The target is the SUKH-3 immunity protein of a toxin-antitoxin system from an unclassified Streptomyces, possibly just one domain of it.

Target sequence: MNLAEQCATIDQLWASPFPDDHGRSAAGWGGPGYAVAELTRRHGPREEAEDRAEADRAALSALLTQGWGPPYRFSLWSVHTRALEQGAVVPEPWGWLSACAQELHSWCVGERWVALAVAHQGDDQPYQLLAVVTDVAPP

Starting minibinder: DLDFIFNARDPETRRKLRRAHRAAFRFLRRIRRLAREQGLTLEEVRRLLREAKAAALYYLRHIADDPERRAFERYLFGP

The predicted pose of the binder on its target:
């Protein structure tokens, strides 16, 4: 998926209503208050695949910056460690994001948040660049 | 904020910081998996988390008294 197609996917996610139930949709998957789409997928040795996925995010983030301004870049470290240390429930989509990603590039666009995440959902899974759109404020 | 990792001018320092950060997250994911599978207490989770932070800092043992190492320490142990 090239950068133009990635932007179009994000625009479609942003403009669409969120699913009532967690599940797959034509654009990807989602649940109440959020929607997710895979933008890129990187196979191969872990560090190389992660580096390539981070490069994918950097390229898209630079393009989106032209229209939305610079992203708020934040680490999921404190979200995840606080949840573990306190036994707290983290609201979705931030809960599952904290389990598979390290850092987000995020923008507040109108009444919704858009986030780009480099995700690794299992040791034998590829690295993905994900677009997340949500009406749930980051924690 | 992770800018201290990406803006470090020395490429070797950037690589070490990125590896330490990735290692910290790998330890965190292992702790989460272990806690779920074995039903760890909060005290056990806190102990393991302290050990993971120390192990991540060990990746940086050859970057003594560097501003970037101190920034990473603040990131790991900050409020």
């Amino acid at each position: 998926m090239n950068l133009a197609e990635q932007c179009a996917t994000i625009d479609q996610l942003w403009a669409s209503p969120f699913p009532d139930d967690h599940g797959r949709s034509a654009a990807g998957w989602g649940g109440p208050g959020y929607a997710v789409a895979e933008l890129t997928r990187r196979h191969g040795p872990r560090e190389e695949a992660e580096d390539r996925a981070e490069a994918d995010r950097a390229a898209l983030s630079a393009l989106l910056t032209q229209g939305w301004g610079p992203p708020y870049r934040f680490s999921l470290w404190s979200v995840h460690t606080r949840a573990l240390e306190q036994g707290a429930v983290v609201p979705e989509p931030w809960g599952w994001l904290s389990a598979c990603a390290q850092e987000l590039h995020s923008w507040c666009v109108g009444e919704r948040w858009v986030a780009l995440a480099v995700a690794h959902q299992g040791d034998d899974q590829p690295y993905q660049l994900l677009a997340v759109v949500t009406d749930v404020a980051p924690p | 904020d992770l800018d201290f990792i990406f803006n470090a001018r020395d490429p070797e320092t950037r690589r070490k910081l990125r590896r330490a950060h990735r290692a910290a997250f790998r330890f965190l994911r292992r702790i989460r998996r272990l806690a779920r599978e074995q039903g760890l207490t909060l005290e056990e989770v806190r102990r393991l988390l302290r050990e993971a932070k120390a192990a991540a800092l060990y990746y940086l043992r050859h970057i003594a008294d560097d501003p970037e190492r101190r920034a990473f320490e603040r990131y790991l142990f900050g409020p």

The structures and binding effects described here may be plausible, but all were computed and none was measured.

The first candidate changed K to E at position 53, in the binder's third helix, and was expected to be a weaker binder than the starting design. The lysine had rested against the target's W77. With glutamate, the binder could not be placed reliably. A shorter, negative side chain probably suited neither the tryptophan ring nor the target's nearby E85.

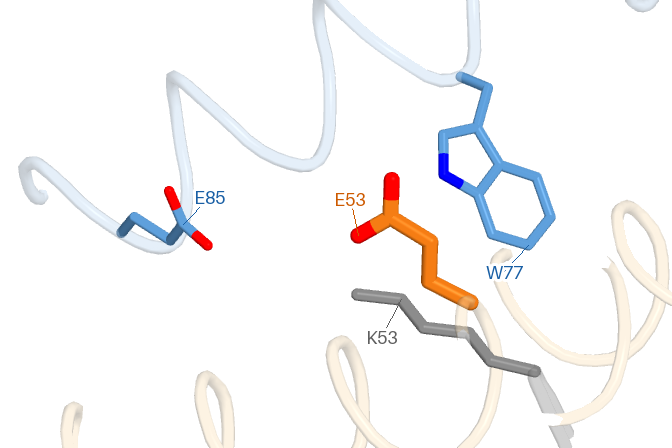
K to E at binder position 53 beside the target's W77 and E85, with the old side chain in gray, the new one in orange and target residues in blue. Each close-up shows one of several predicted models, with close polar atoms joined by dashes; a bond that most other predictions lack is treated as absent in the text.

Mutating L to D at position 76, in the fourth helix, also lowered the predicted binding strength. This leucine had been another partner of the target's W77, and the variant had no dependable binding position. Aspartate likely replaced a useful greasy contact with a charge that preferred water. The starting design remained the current lead.

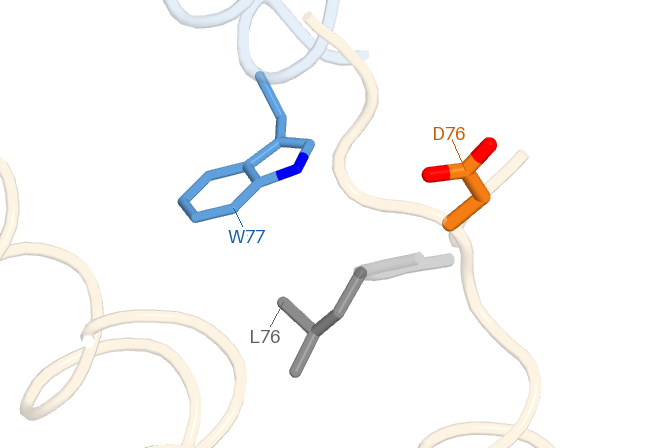
L to D at binder position 76, shown with the target's W77.

With R to Y at position 32, in the second helix, the prediction was for a weaker binder. Arginine had hydrogen-bonded to the target's H80 while lying against H80, L84 and A99. How the tyrosine version would sit was uncertain, but a stiff ring may have been unable to follow the path of a long, flexible chain with a polar tip.

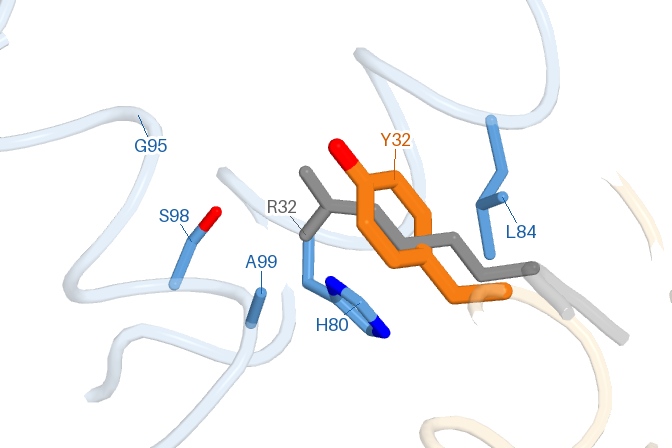
R to Y at binder position 32, with the target's H80, L84, G95, S98 and A99.

Next door, I to M at position 31 gave a candidate expected to bind less well. Isoleucine had only grazed the target's L84, and the methionine variant yielded no trustworthy complex. So faint a contact does not explain the loss.

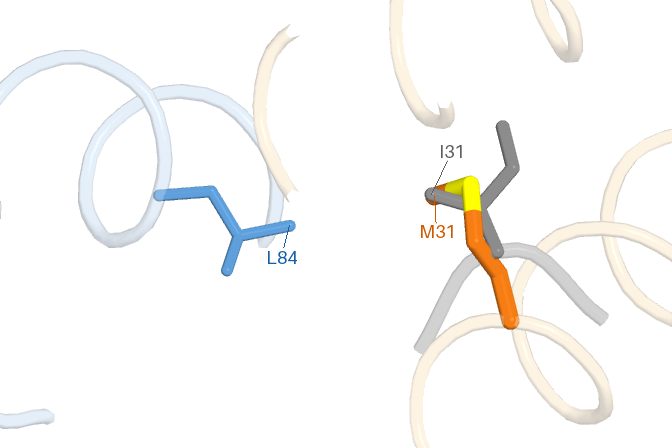
I to M at binder position 31, near the target's L84.

Predicted binding also fell with R to Y at position 46, in the binder's third helix. The arginine had leaned on the target's E85 and hydrogen-bonded to its backbone. Tyrosine left the docking unresolved, perhaps because it lacked both the positive charge and the flexible reach that suited this acidic spot.

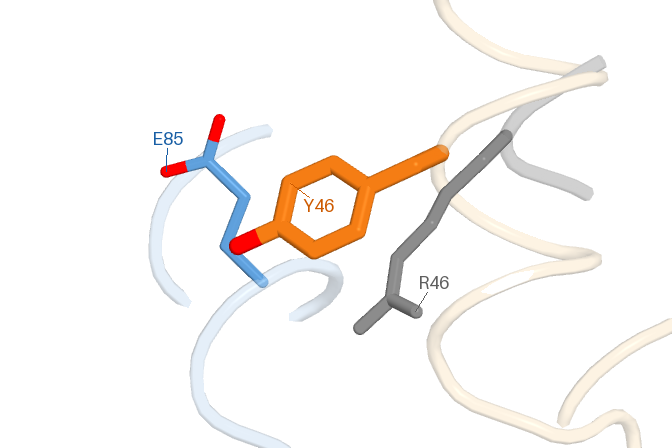
R to Y at binder position 46, with the target's E85.

The candidate with R to Y at position 22, in the second helix, was expected to bind about as well as the current lead. Arginine had formed salt bridges with the target's E50, D51 and E54. Tyrosine instead settled against E50, E54, Q102 and Y127, with a hydrogen bond to E54.

Elsewhere, the binder's R19 picked up a salt bridge to the target's D51 and closer contact with E47, while the binder's F25 reached the target's A101. These gains may have offset the lost charge pairs. With no net benefit, the mutation was not kept.

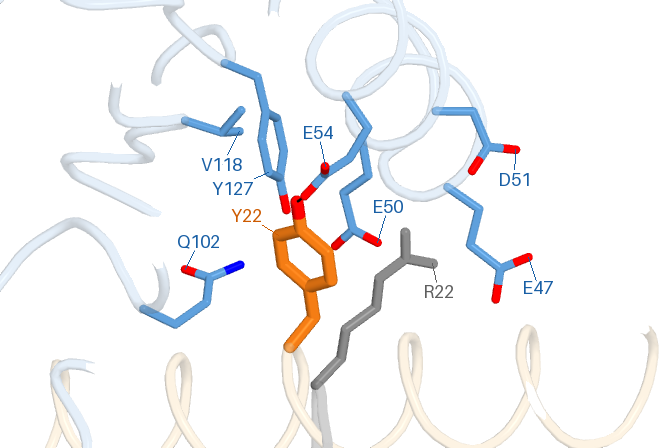
R to Y at binder position 22, among target residues including E50, D51, E54, Q102 and Y127.

One helical turn earlier, R to A at position 18 produced what was expected to be a weaker binder. This arginine had paired with the target's D51 and E54, and without it no convincing arrangement emerged. Unlike tyrosine at position 22, alanine presumably had too little side chain to offer anything in exchange for the salt bridges.

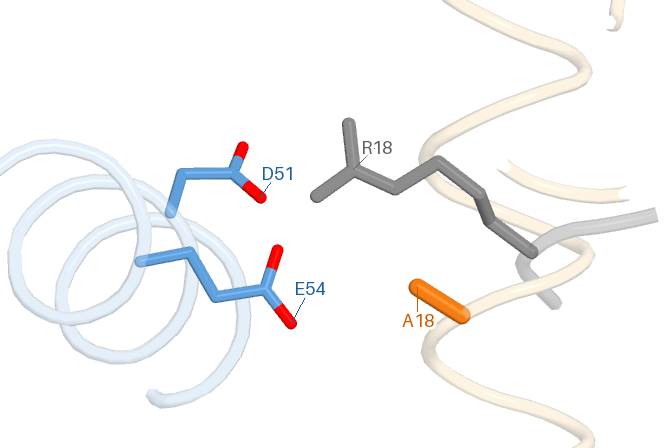
R to A at binder position 18, with the target's D51 and E54.

Changing F to S at position 25 weakened the predicted binding too. From the middle of the second helix, phenylalanine had pressed against the target's W77 and Q102. The serine variant's placement was unreliable, and a small polar group probably left bare the surface that the ring had covered.

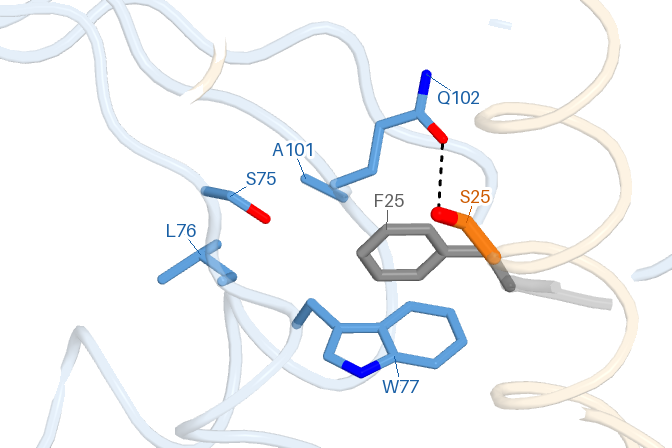
F to S at binder position 25, with the target's S75, L76, W77, A101 and Q102.

R to N at position 26 left the expected binding essentially unchanged. The binder's arginine had sat close to the target's R46, a meeting of like charges, whereas asparagine made no lasting contact with the target. Any repulsion had apparently cost little, and the starting design stayed in the lead.

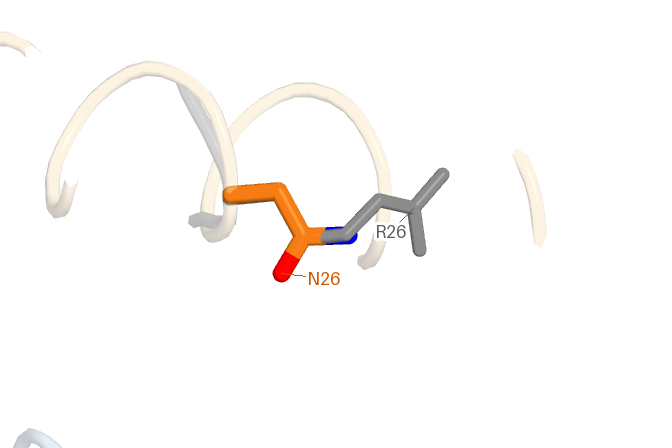
R to N at binder position 26, with no target residue close enough to be drawn.

The candidate carrying L to T at position 28, also in the second helix, was expected to be a much stronger binder. Leucine had touched the target's W77, H80, T81 and L84, while threonine touched only W77. Losing contacts does not by itself explain a gain. One possibility is that leucine had been too bulky, and that a smaller residue let the helices settle together more comfortably. This candidate became the current lead.

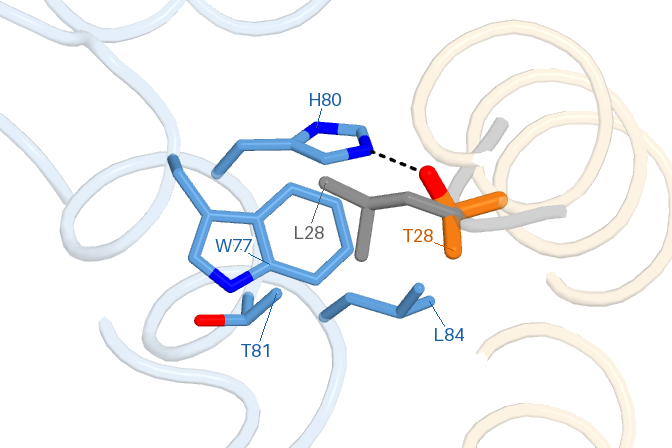
L to T at binder position 28, facing the target's W77, H80, T81 and L84.

On that new background, H to R at position 21 made for a far weaker binder in the prediction. The histidine, on the second helix, had merely brushed the target's Q102, and the arginine variant could not be docked with any certainty. A positive charge might seem suited to the target's nearby E50, E54 and E103, but the longer chain may not have fitted.

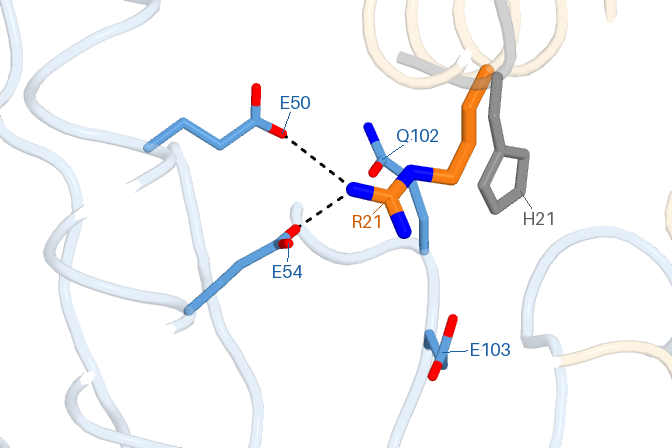
H to R at binder position 21, with the target's E50, E54, Q102 and E103.

K to R at position 53 was likewise expected to weaken binding sharply. Arginine preserved the lysine's contact with the target's W77 and even added a salt bridge to E85, so the contacts do not account for the drop. With both glutamate and arginine faring worse, charge alone could not be the whole story, and lysine's slimmer shape may have mattered. Lysine stayed.

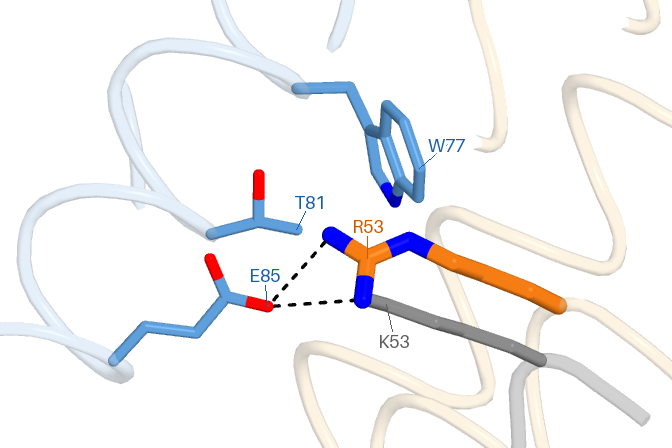
K to R at binder position 53, with the target's W77, T81 and E85.

L to R at position 49, in the third helix, yielded a candidate expected to be a far stronger binder than the current lead. Leucine had lain against the target's T81 and E85. Arginine stretched along W77, H80 and E85, hydrogen-bonded to T81 and formed a salt bridge with E85. It seems to have suited this mixed surface by offering a hydrocarbon stem for packing and a charged tip for the polar groups.

The surroundings shifted as well. The binder's R29 gained contact with the target's A99, while the binder's T28 and L42 lost touch with the target's W77 and Q86, respectively. The candidate took over as the current lead, carrying both T28 and R49.

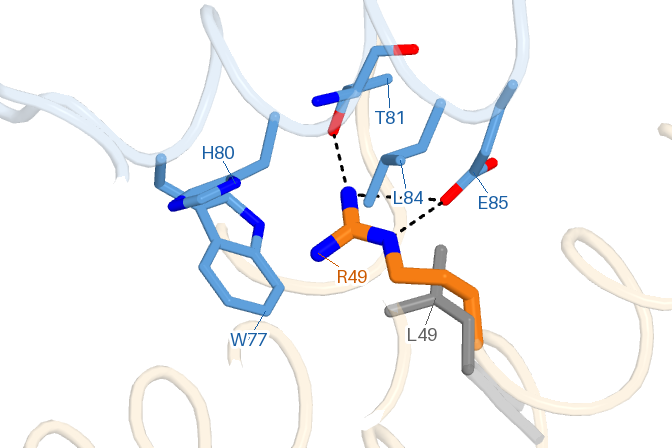
L to R at binder position 49, with the target's W77, H80, T81, L84 and E85.

H to R at position 21, tried on this updated lead, was again expected to give a much weaker binder. Here histidine had skimmed the target's S75 and Q102, and arginine once more left the complex ill defined. The repeated result suggested that a position can be restrictive even when its contacts look minor.

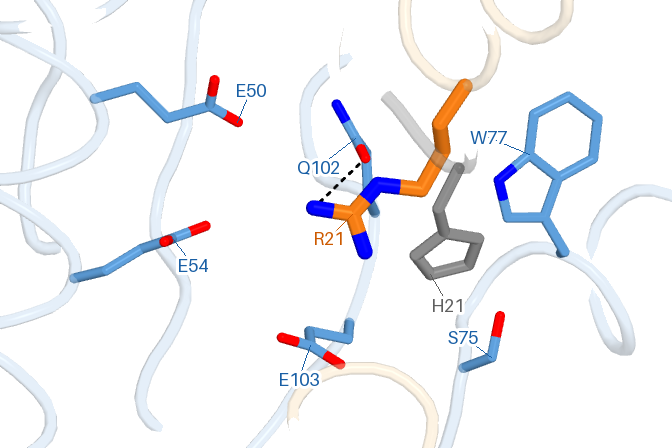
H to R at binder position 21, with the target's E50, E54, S75, W77, Q102 and E103.

At the binder's N-terminus, D to S at position 1 made no real difference to the predicted binding. Neither residue held a persistent contact with the target, which would explain why losing the charge mattered so little. The current lead was retained.

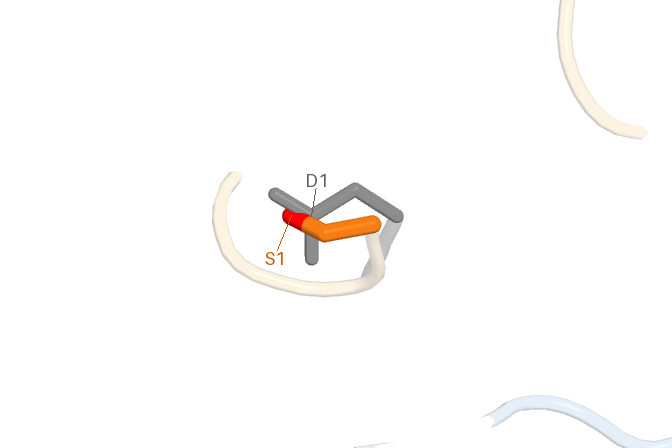
D to S at binder position 1, where no target residue is near enough to be shown.

A comparable binder was also expected from F to Y at position 6, in the first helix. Phenylalanine had rested on R73 and E103, both on target strands. Tyrosine kept that packing and hydrogen-bonded to both, and the binder's R18 gained a salt bridge to the target's D51. The new hydrogen bonds may simply have replaced ones to water, and the mutation was not carried forward.

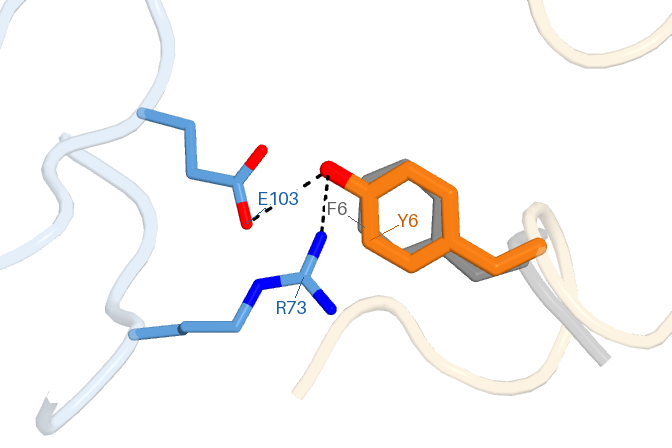
F to Y at binder position 6, with the target's R73 and E103.

With Y to L at position 75, in the fourth helix, the expected binding became far weaker. Tyrosine had nestled against the target's S75 and W77, hydrogen-bonding to S75 and making a backbone hydrogen bond with W77. No credible placement was found with leucine, which lacks both the flat ring and the hydroxyl that probably anchored this end of the binder.

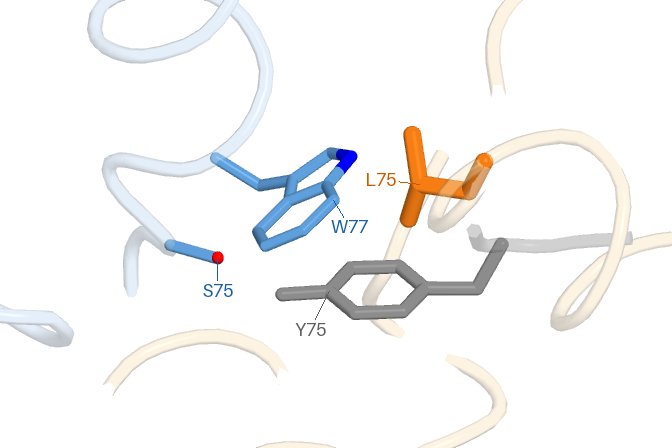
Y to L at binder position 75, with the target's S75 and W77.

The best design overall combined L to T at position 28 with L to R at position 49. It had a confidently predicted interface and was expected to be a much stronger binder than the starting design.

Final minibinder: DLDFIFNARDPETRRKLRRAHRAAFRFTRRIRRLAREQGLTLEEVRRLRREAKAAALYYLRHIADDPERRAFERYLFGP

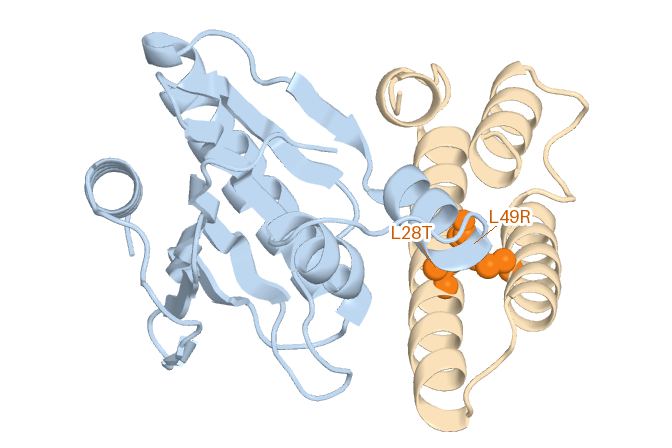
The final complex, with the target in pale blue, the binder in pale orange and the side chains that differ from the start as orange spheres.

The predictions favored a binder that surrounded the target's W77, here with A24, F25, R49, K53, Y75 and L76. That meant aromatic rings at binder positions 25 and 75, a hydrophobic residue at 76 and lysine at 53. Along the target helix bearing H80, T81, L84 and E85, they favored a small threonine at binder position 28 and long, flexible arginines at 32, 46 and 49.

The target's acidic patch of E47, E50, D51 and E54 was met by the binder's R19 and R22, although tyrosine served about equally at 22. Arginine also beat alanine at 18, even though its salt bridges were not a steady feature of the final complex. Binder positions 1, 6 and 26 tolerated the substitutions tried.

The changes to avoid, by these predictions, were acidic residues beside the target's W77, the loss of the rings at 25 and 75, tyrosine at 32 or 46, methionine at 31, and arginine at 21 or 53. Extra contacts did not reliably mean stronger predicted binding, and the side chains the models favored appeared to match the available space as well as the local charge.